User: How does this starting antibody Fv sit on its target, a DUF6434 domain-containing protein from Pseudomonadota?

Target: MAFDWHSDPLTRGTPVTPSYKNTQNVRRFMREQCGPTFKFNRPFMAWILNGVPKTMGDVVDEWQRREVTLP

Starting design: VH: QVQLQQSRAELARPGASVKMSCKASGYLFAVGNIQWVKQRPGQALEWIGYIRPLIGKTKNNQKFKDKATLTADKSSSTAYMQLSSLTSDDSAVYYCAREFSSRAYWGQGTTLTVSS VL: DIVLTQSPAILSVTPGDSVSLSCRASQSANYDLHWYQQRSHESPRLLITYISILASGIPSRFSGNGSGTDFTLNINSVETEDFGMYFCQQSGQVPYTFGGGTKLEIK

A model of the two together, with the target as the first chain:
């Protein structure tokens, strides 16, 4: 049974797989975790699928790292 | 290297409040969650809650809603837990912990003894 | 709340034995099931995260598997340093919960 990125519940444990899609469901999860100013951008979306993050928790943590280390 | 250094053991009387600290070093404090866990002797661990230091948002176990208050100070890289209206049931070791991807870092624990 | 039930409560083995520890959830914990070791007078130590991901610095004799409600921690060829308590923990639903533990002891 395939994971539905549009409607299935997201947790920090949700695996990042090649089926990942940048959906409103994912945006809601990221805003809840990272705050209302969260926005995707192209470099971040590319990073999500580059094989480094294993779970959505990794994605949350990396966004937070980038936010606190902005130039 | 990541470390969580917890404040020293506390001795308190029933009805008092105590505030424990968990000072983080070796990573960006704002990233991830700081969890708090209670362990009474010979018993299972109990999850108290967590704080997300970046946004100050908390999630609490309803069991501890009126007992524990979680805060964080990003400027000092320190998380705090205040326990109020202490009773002997609050006597335990309290841990702070940080989960980051495939790693978890635990403080050494703070022992609280509540005695009349 | 998700109740985690660990079995057996006590597991007596000789070093070199291979063992499996069980954790059963009262409802699905999704992928958010973790395993900790706790030796006497020490803080918990993460072994396995998200069912099967080996934590950093943990020997490969530890592995995890399972899905949904039934989870297993495997220890291949138990070493003397492995004796102690083992807990499962779920973080798929607030409140996070822990199992009651399995004591791994020398026979």
């Amino acid at each position: 049974m395939a994971f539905d990125w549009h409607s299935d519940p997201l947790t920090r444990g949700t695996p990042v797989t090649p089926s990942y899609k940048n959906t409103q469901n994912v945006r809601r999860f990221m805003r809840e975790q990272c705050g209302p100013t969260f926005k995707f951008n192209r470099p971040f979306m590319a990073w999500i699928l580059n094989g480094v993050p294993k779970t959505m928790g990794d994605v949350v943590d990396e966004w937070q790292r980038r936010e606190v280390t902005l130039p | 290297q990541v470390q969580l250094q917890q404040s020293r053991a506390e001795l308190a009387r029933p009805g008092a409040s105590v505030k424990m600290s968990c000072k983080a070093s070796g990573y960006l404090f704002a990233v991830g969650n700081i969890q708090w866990v209670k362990q009474r002797p010979g018993q299972a661990l109990e999850w108290i809650g967590y704080i997300r230091p970046l946004i100050g948002k908390t999630k609490n176990n309803q069991k501890f809603k009126d007992k524990a208050t979680l805060t964080a100070d990003k400027s000092s890289s320190t998380a705090y837990m205040q326990l109020s209206s202490l009773t002997s049931d609050d006597s335990a070791v309290y841990y702070c912990a940080r989960e980051f991807s495939s790693r978890a870092y635990w403080g050494q624990g703070t022992t609280l003894t509540v005695s009349s | 709340d998700i109740v985690l039930t660990q079995s057996p409560a006590i597991l007596s083995v000789t070093p070199g034995d291979s063992v499996s520890l069980s954790c059963r959830a009262s409802q699905s914990a999704n992928y958010d099931l973790h395993w900790y070791q706790q030796r006497s007078h020490e803080s918990p130590r993460l072994l396995i995260t998200y069912i099967s991901i080996l934590a950093s610095g943990i020997p490969s004799r530890f592995s995890g598997n399972g899905s949904g409600t039934d989870f297993t921690l495997n220890i291949n060829s138990v070493e003397t340093e492995d004796f102690g308590m083992y807990f499962c923990q779920q973080s798929g639903q607030v409140p996070y919960t822990f199992g009651g533990g399995t004591k791994l002891e020398i026979k």

Expert: The structures are predictions, and every statement about binding is inferred from them, with nothing measured. Numbering is sequential along each chain.

VH lies against a target helix, where VH Val31 and Phe100 meet target Asp61, VH Leu54 touches target Gln64, and VH Ser101 hydrogen-bonds to target Asp58. VH Arg52 forms a salt bridge with target Glu32. VL Tyr31, Asp32 and Tyr50 cover the target loop from Thr11 to Pro15. This design is our first reference, the best so far against which a round is judged.

User: What happens with VH leucine 28 to isoleucine, VH arginine 52 to phenylalanine and VL tyrosine 31 to tryptophan?

Expert: Predicted binding is about the same, so the reference stays. VH Ile28 still touches target Val68. VH Phe52 gives up the salt bridge to target Glu32, while VL Trp31 reaches beyond target Pro15 to Phe3 and Thr14. Gains and losses may cancel.

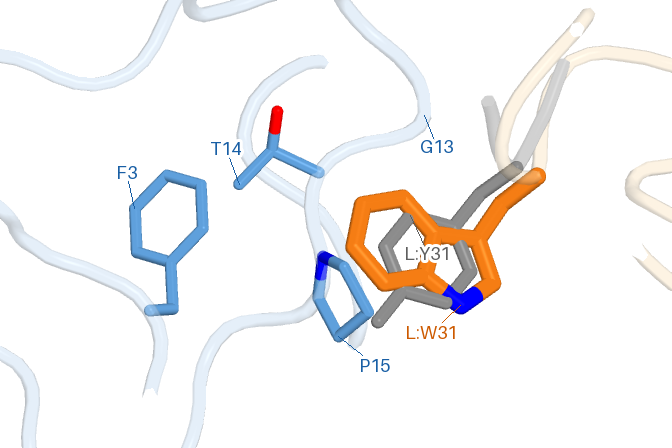
VL tyrosine 31 to tryptophan, with the old side chain gray, the new one orange, and target Phe3, Thr14 and Pro15 blue. Only one of the repeated predictions is pictured each time, with dashes for its possible hydrogen bonds; the text counts only contacts that most of the models share.

User: And VH leucine 54 to phenylalanine?

Expert: Predicted binding is much stronger, and this becomes the reference. In CDR-H2, leucine rests only on target Gln64, whereas phenylalanine also meets Cys34, Glu67 and Val68. The broad, nonpolar ring probably fills the space between these helical residues more completely.

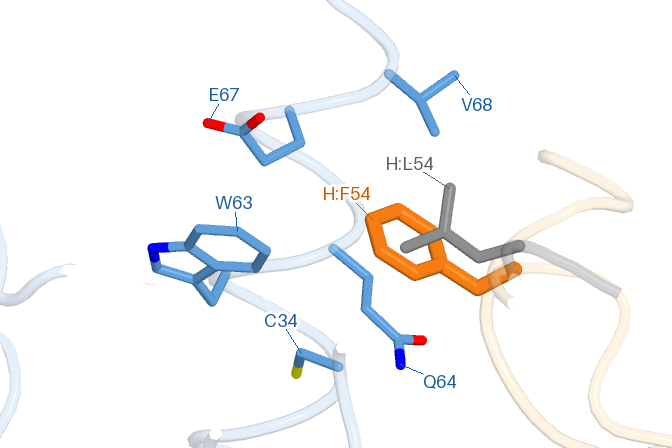
VH leucine 54 to phenylalanine, among target Cys34, Gln64, Glu67 and Val68.

User: What about VL aspartate 32 to threonine?

Expert: By the model, this design is far less likely to bind. The CDR-L1 aspartate hydrogen-bonds to target Thr11 and the backbone of Gly13, while threonine only grazes them. It seems to lack the reach and paired acceptor oxygens that suit this loop, so aspartate stays.

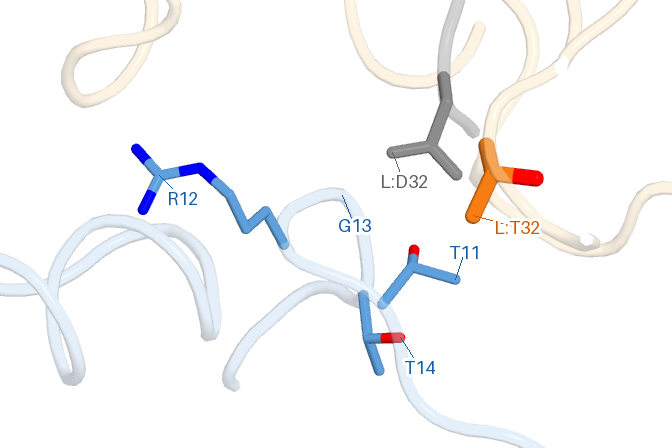
VL aspartate 32 to threonine, beside target Thr11 and Gly13.

User: How does VH phenylalanine 100 to tyrosine fare?

Expert: It makes little difference to predicted binding and is set aside. Either ring in CDR-H3 lies against target Asp61. Hydrogen bonds appear nearby, including one from VH Ser102 to target Asp58, without evident benefit.

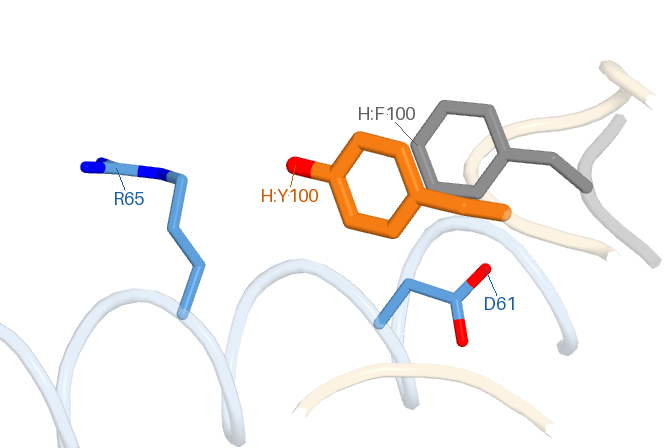
VH phenylalanine 100 to tyrosine, with target Asp61 and Arg65.

User: What does VH alanine 30 to lysine do?

Expert: Predicted binding holds level, and the reference stands. The longer CDR-H1 side chain settles against target Val68, which alanine hardly reaches. Elsewhere, VH Glu99 gains a salt bridge to target Arg12 while VH Gly32 and Arg52 lose hydrogen bonds, possibly an even trade.

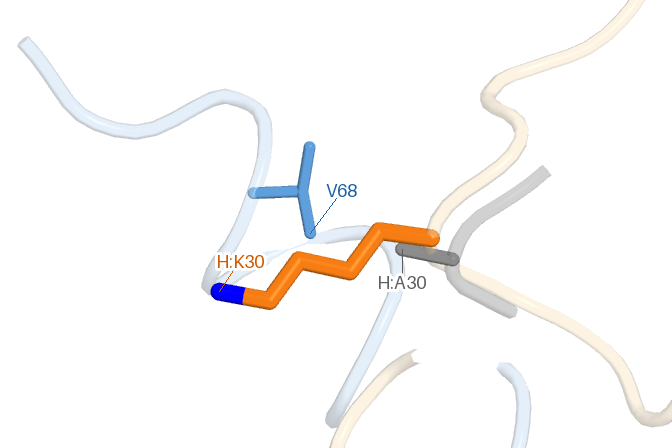
VH alanine 30 to lysine, near target Val68.

User: Suppose we pair VH glycine 32 to aspartate with VL glycine 92 to proline?

Expert: Predicted binding is much weaker, so both glycines remain. The backbone of VH Gly32 hydrogen-bonds to target Gln64, but aspartate there finds no lasting contact, and VH Arg52 loses its hold on target Glu32. VL position 92 only brushes target Thr11 either way. Target Asp61 might repel the new aspartate, or proline might strain CDR-L3; this round cannot separate the two.

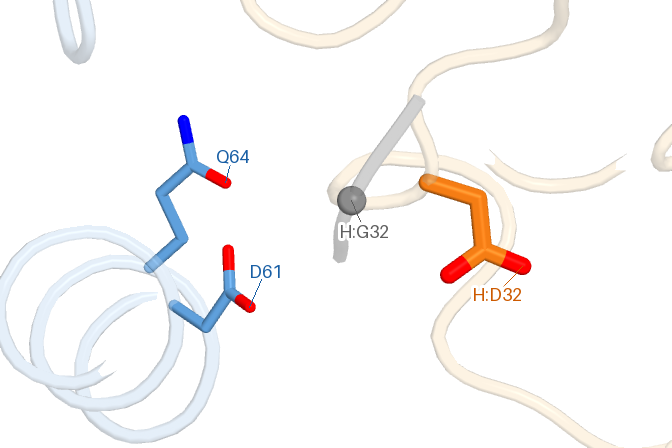
VH glycine 32 to aspartate, with target Asp61 and Gln64.

User: And VH phenylalanine 54 to tyrosine?

Expert: The model makes this one less likely to bind, and phenylalanine is kept. Both rings touch target Cys34, Gln64, Glu67 and Val68, so the contacts do not explain the difference. Perhaps the added hydroxyl sheds water without finding a partner.

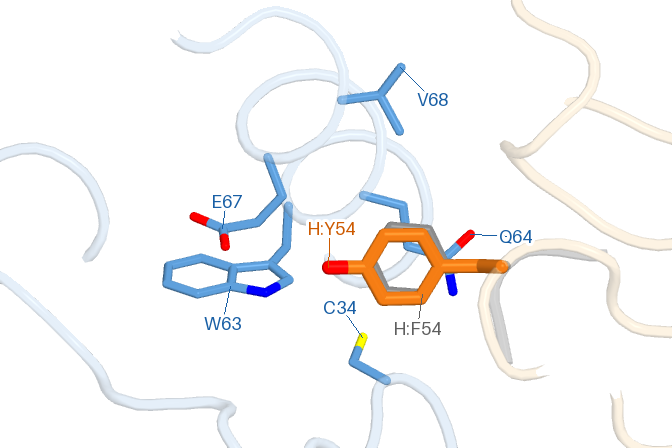
VH phenylalanine 54 to tyrosine, among target Cys34, Gln64, Glu67 and Val68.

User: What about phenylalanine 100 to tyrosine, serine 101 to tyrosine and serine 102 to arginine, all in VH?

Expert: Together they give stronger predicted binding and become the reference. VH Tyr100 stays on target Asp61. VH Tyr101 trades serine's hydrogen bond to target Asp58 for packing along Asp58, Asp61 and Glu62, a hydrogen bond to Glu62 and a backbone one to Asp61. Where VH Ser102 has no stable contact, arginine forms a salt bridge with target Asp58, though it also lies against the like-charged target Lys54. VH Glu99 pairs with target Arg12 as well.

The new CDR-H3 appears to suit this acidic helix. Since the replacement at VH 100 is neutral alone, the other two are the likelier contributors, but neither is isolated here.

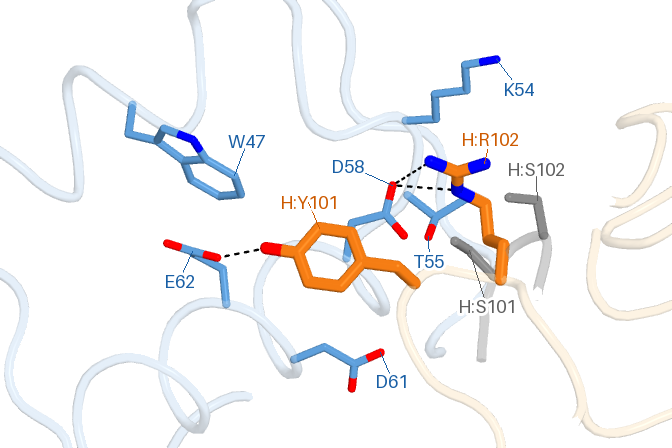
VH serine 101 to tyrosine and serine 102 to arginine, with target Lys54, Asp58, Asp61 and Glu62.

User: What follows from VH arginine 102 to histidine?

Expert: Predicted binding is weaker, so arginine stays. Histidine still touches target Lys54 and Asp58, but the salt bridge to Asp58 becomes a hydrogen bond. As histidine is mostly uncharged, this suggests the positive charge is useful despite the nearby lysine.

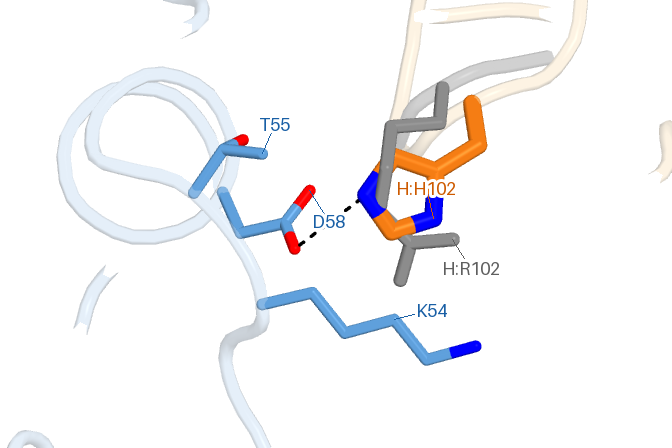
VH arginine 102 to histidine, beside target Lys54 and Asp58.

User: And VH alanine 30 to glycine?

Expert: The design is about as likely to bind, by the model, and alanine remains. Both residues merely skim target Val68. With lysine also neutral, this position seems to contribute little.

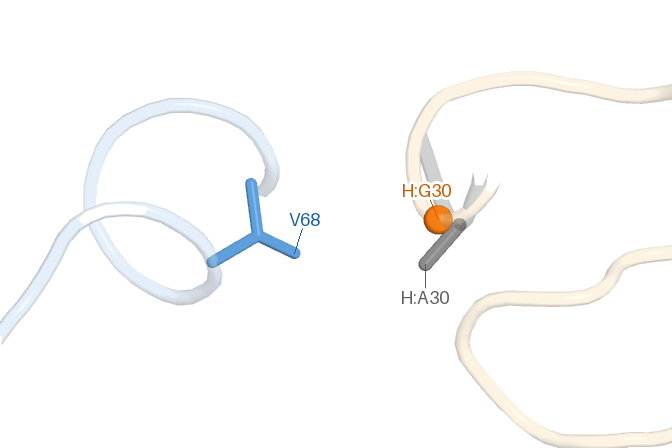
VH alanine 30 to glycine, near target Val68.

User: How about VH glycine 56 to aspartate with VL asparagine 30 to leucine?

Expert: This pair is more likely to bind, by the model, and both replacements enter the reference. VH position 56, in CDR-H2, makes no persistent target contact before or after. VL Leu30 lightly touches target Thr11, as asparagine does, and now Pro9 too. Such faint contacts do not explain the gain, and neither replacement can claim it alone.

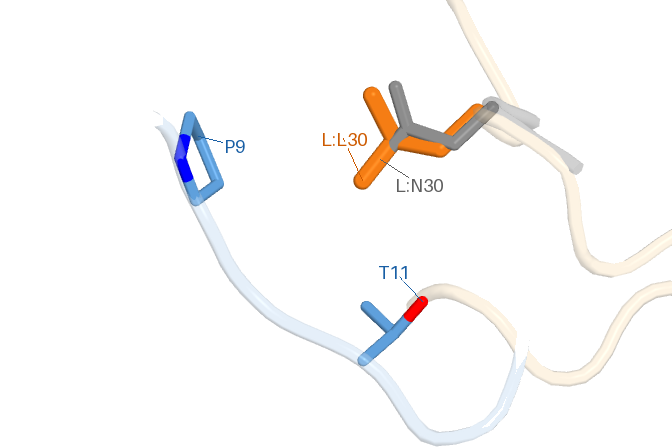
VL asparagine 30 to leucine, with target Pro9 and Thr11.

User: What about valine 31 to tyrosine, phenylalanine 54 to tryptophan and glutamate 99 to asparagine, all in VH?

Expert: Predicted binding is far weaker, and the reference is retained. There, VH Val31 and Phe54 both lie against target Gln64, and VH Glu99 pairs with target Arg12. The variant cannot be placed reliably, so its contacts are unknown. Crowding by larger rings and loss of the salt bridge are both plausible causes.

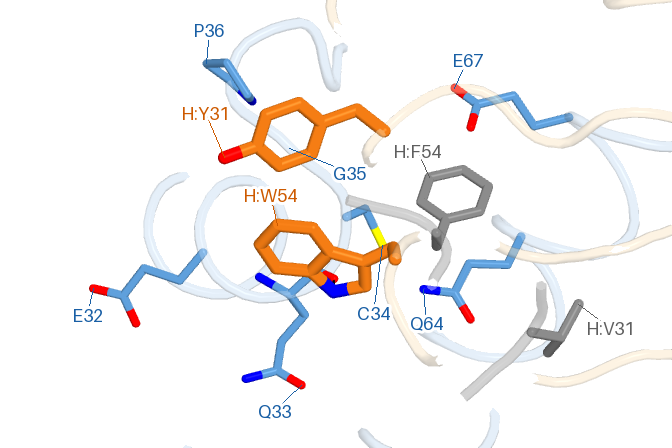
VH phenylalanine 54 to tryptophan and valine 31 to tyrosine, with target Cys34, Gln64 and Glu67.

User: What does VL valine 94 to threonine do?

Expert: It leaves predicted binding essentially unchanged and is not adopted. Neither residue at this CDR-L3 position engages the target steadily, which probably explains the tolerance.

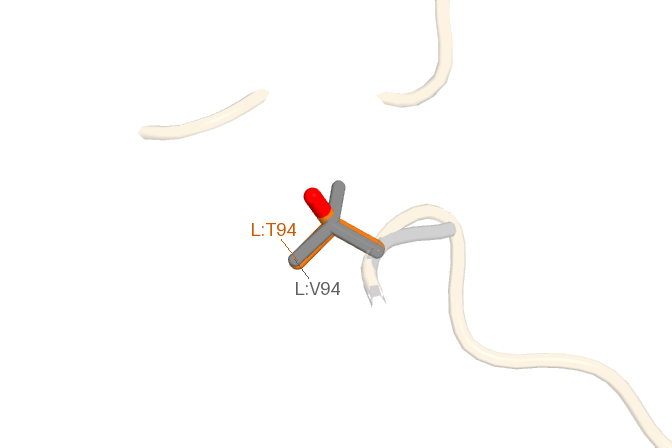
VL valine 94 to threonine, with no target residue near enough to show.

User: And VL isoleucine 53 to tyrosine?

Expert: There is no clear shift in predicted binding, so isoleucine stays. It sits in CDR-L2 at the fringe of target Lys54 and Thr55. Tyrosine makes fuller contact with that lysine, but VL Tyr50 comes off target Thr55, perhaps offsetting the gain.

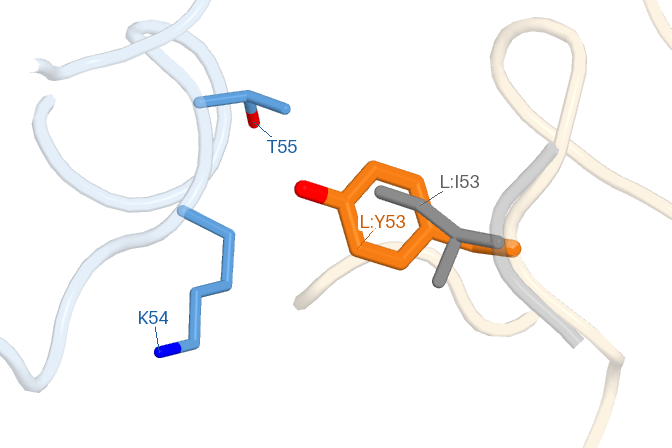
VL isoleucine 53 to tyrosine, beside target Lys54 and Thr55.

User: What happens with VH arginine 52 to aspartate and VL tyrosine 31 to threonine?

Expert: Binding becomes much less likely, by the model, and neither is kept. In the reference, VH Arg52 hydrogen-bonds to the backbone of target Glu32, and VL Tyr31 covers target Gly13 and Pro15. No trustworthy arrangement emerges for the variant. Aspartate may repel target Glu32, and threonine may be too small to cover the loop. Both ideas fit the neutral first round, with its uncharged residue at VH 52 and ring at VL 31.

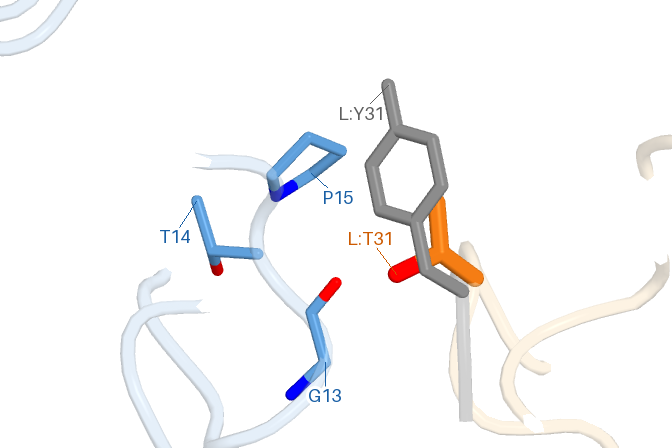
VL tyrosine 31 to threonine, overlaid on the earlier design's pose, with target Gly13, Thr14 and Pro15.

User: And VH leucine 28 to proline, VH arginine 103 to glutamine and VL isoleucine 53 to tyrosine?

Expert: Predicted binding is comparable, leaving the reference in place. VH Leu28 grazes target Arg65, whereas proline rests on target Val68. VH position 103 has no settled contact either way, and VL Tyr53 again meets target Lys54. VH Tyr101 gains a hydrogen bond to target Arg65 while VH Tyr100 leaves target Asp61, so contacts seem to shift without net benefit.

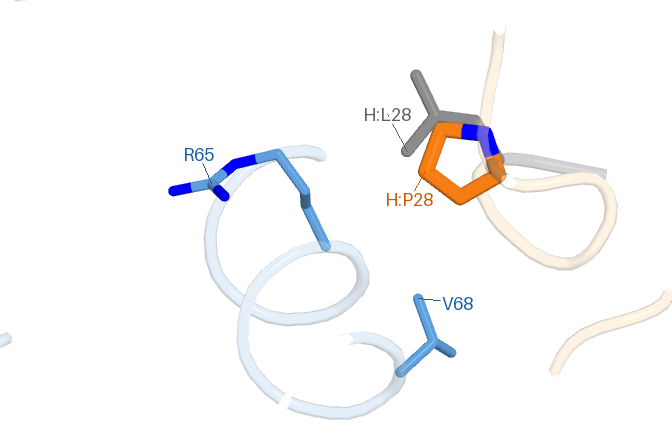
VH leucine 28 to proline, with target Arg65 and Val68.

User: Which design is best overall?

Expert: It is the one carrying VH Phe54, Asp56, Tyr100, Tyr101 and Arg102 with VL Leu30. Its predicted binding is much stronger than the starting design's, and its interface is modelled with confidence.

Final design: VH: QVQLQQSRAELARPGASVKMSCKASGYLFAVGNIQWVKQRPGQALEWIGYIRPFIDKTKNNQKFKDKATLTADKSSSTAYMQLSSLTSDDSAVYYCAREYYRRAYWGQGTTLTVSS VL: DIVLTQSPAILSVTPGDSVSLSCRASQSALYDLHWYQQRSHESPRLLITYISILASGIPSRFSGNGSGTDFTLNINSVETEDFGMYFCQQSGQVPYTFGGGTKLEIK

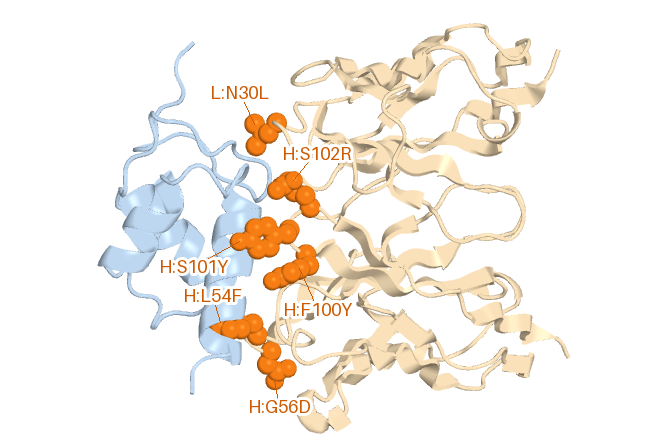
The whole final complex, with the target pale blue, the binder pale orange and side chains that differ from the start as orange spheres.

User: So what does this target want from a binder?

Expert: The predictions favor phenylalanine at VH 54, over leucine or tyrosine, between target Cys34 and the helix bearing Gln64. Along that helix's acidic face, they favor a ring at VH 100 and the combination of tyrosine at VH 101 with arginine at VH 102, whose charge meets target Asp58. At the target loop, they favor aspartate at VL 32 for hydrogen bonds to target Thr11 and Gly13. In the best model, rings at VL 31 and 50 flank it, and VH Glu99 pairs with target Arg12.

They argue against threonine at VL 32, tyrosine at VH 54 and histidine at VH 102. From combined replacements only, they also caution against acids at VH 32 or 52, extra bulk at VH 31 and 54, proline at VL 92, and losing VH Glu99 or the ring at VL 31. The replacements tried at peripheral positions, VH 28, 30 and 103 and VL 53 and 94, are tolerated but bring no predicted gain.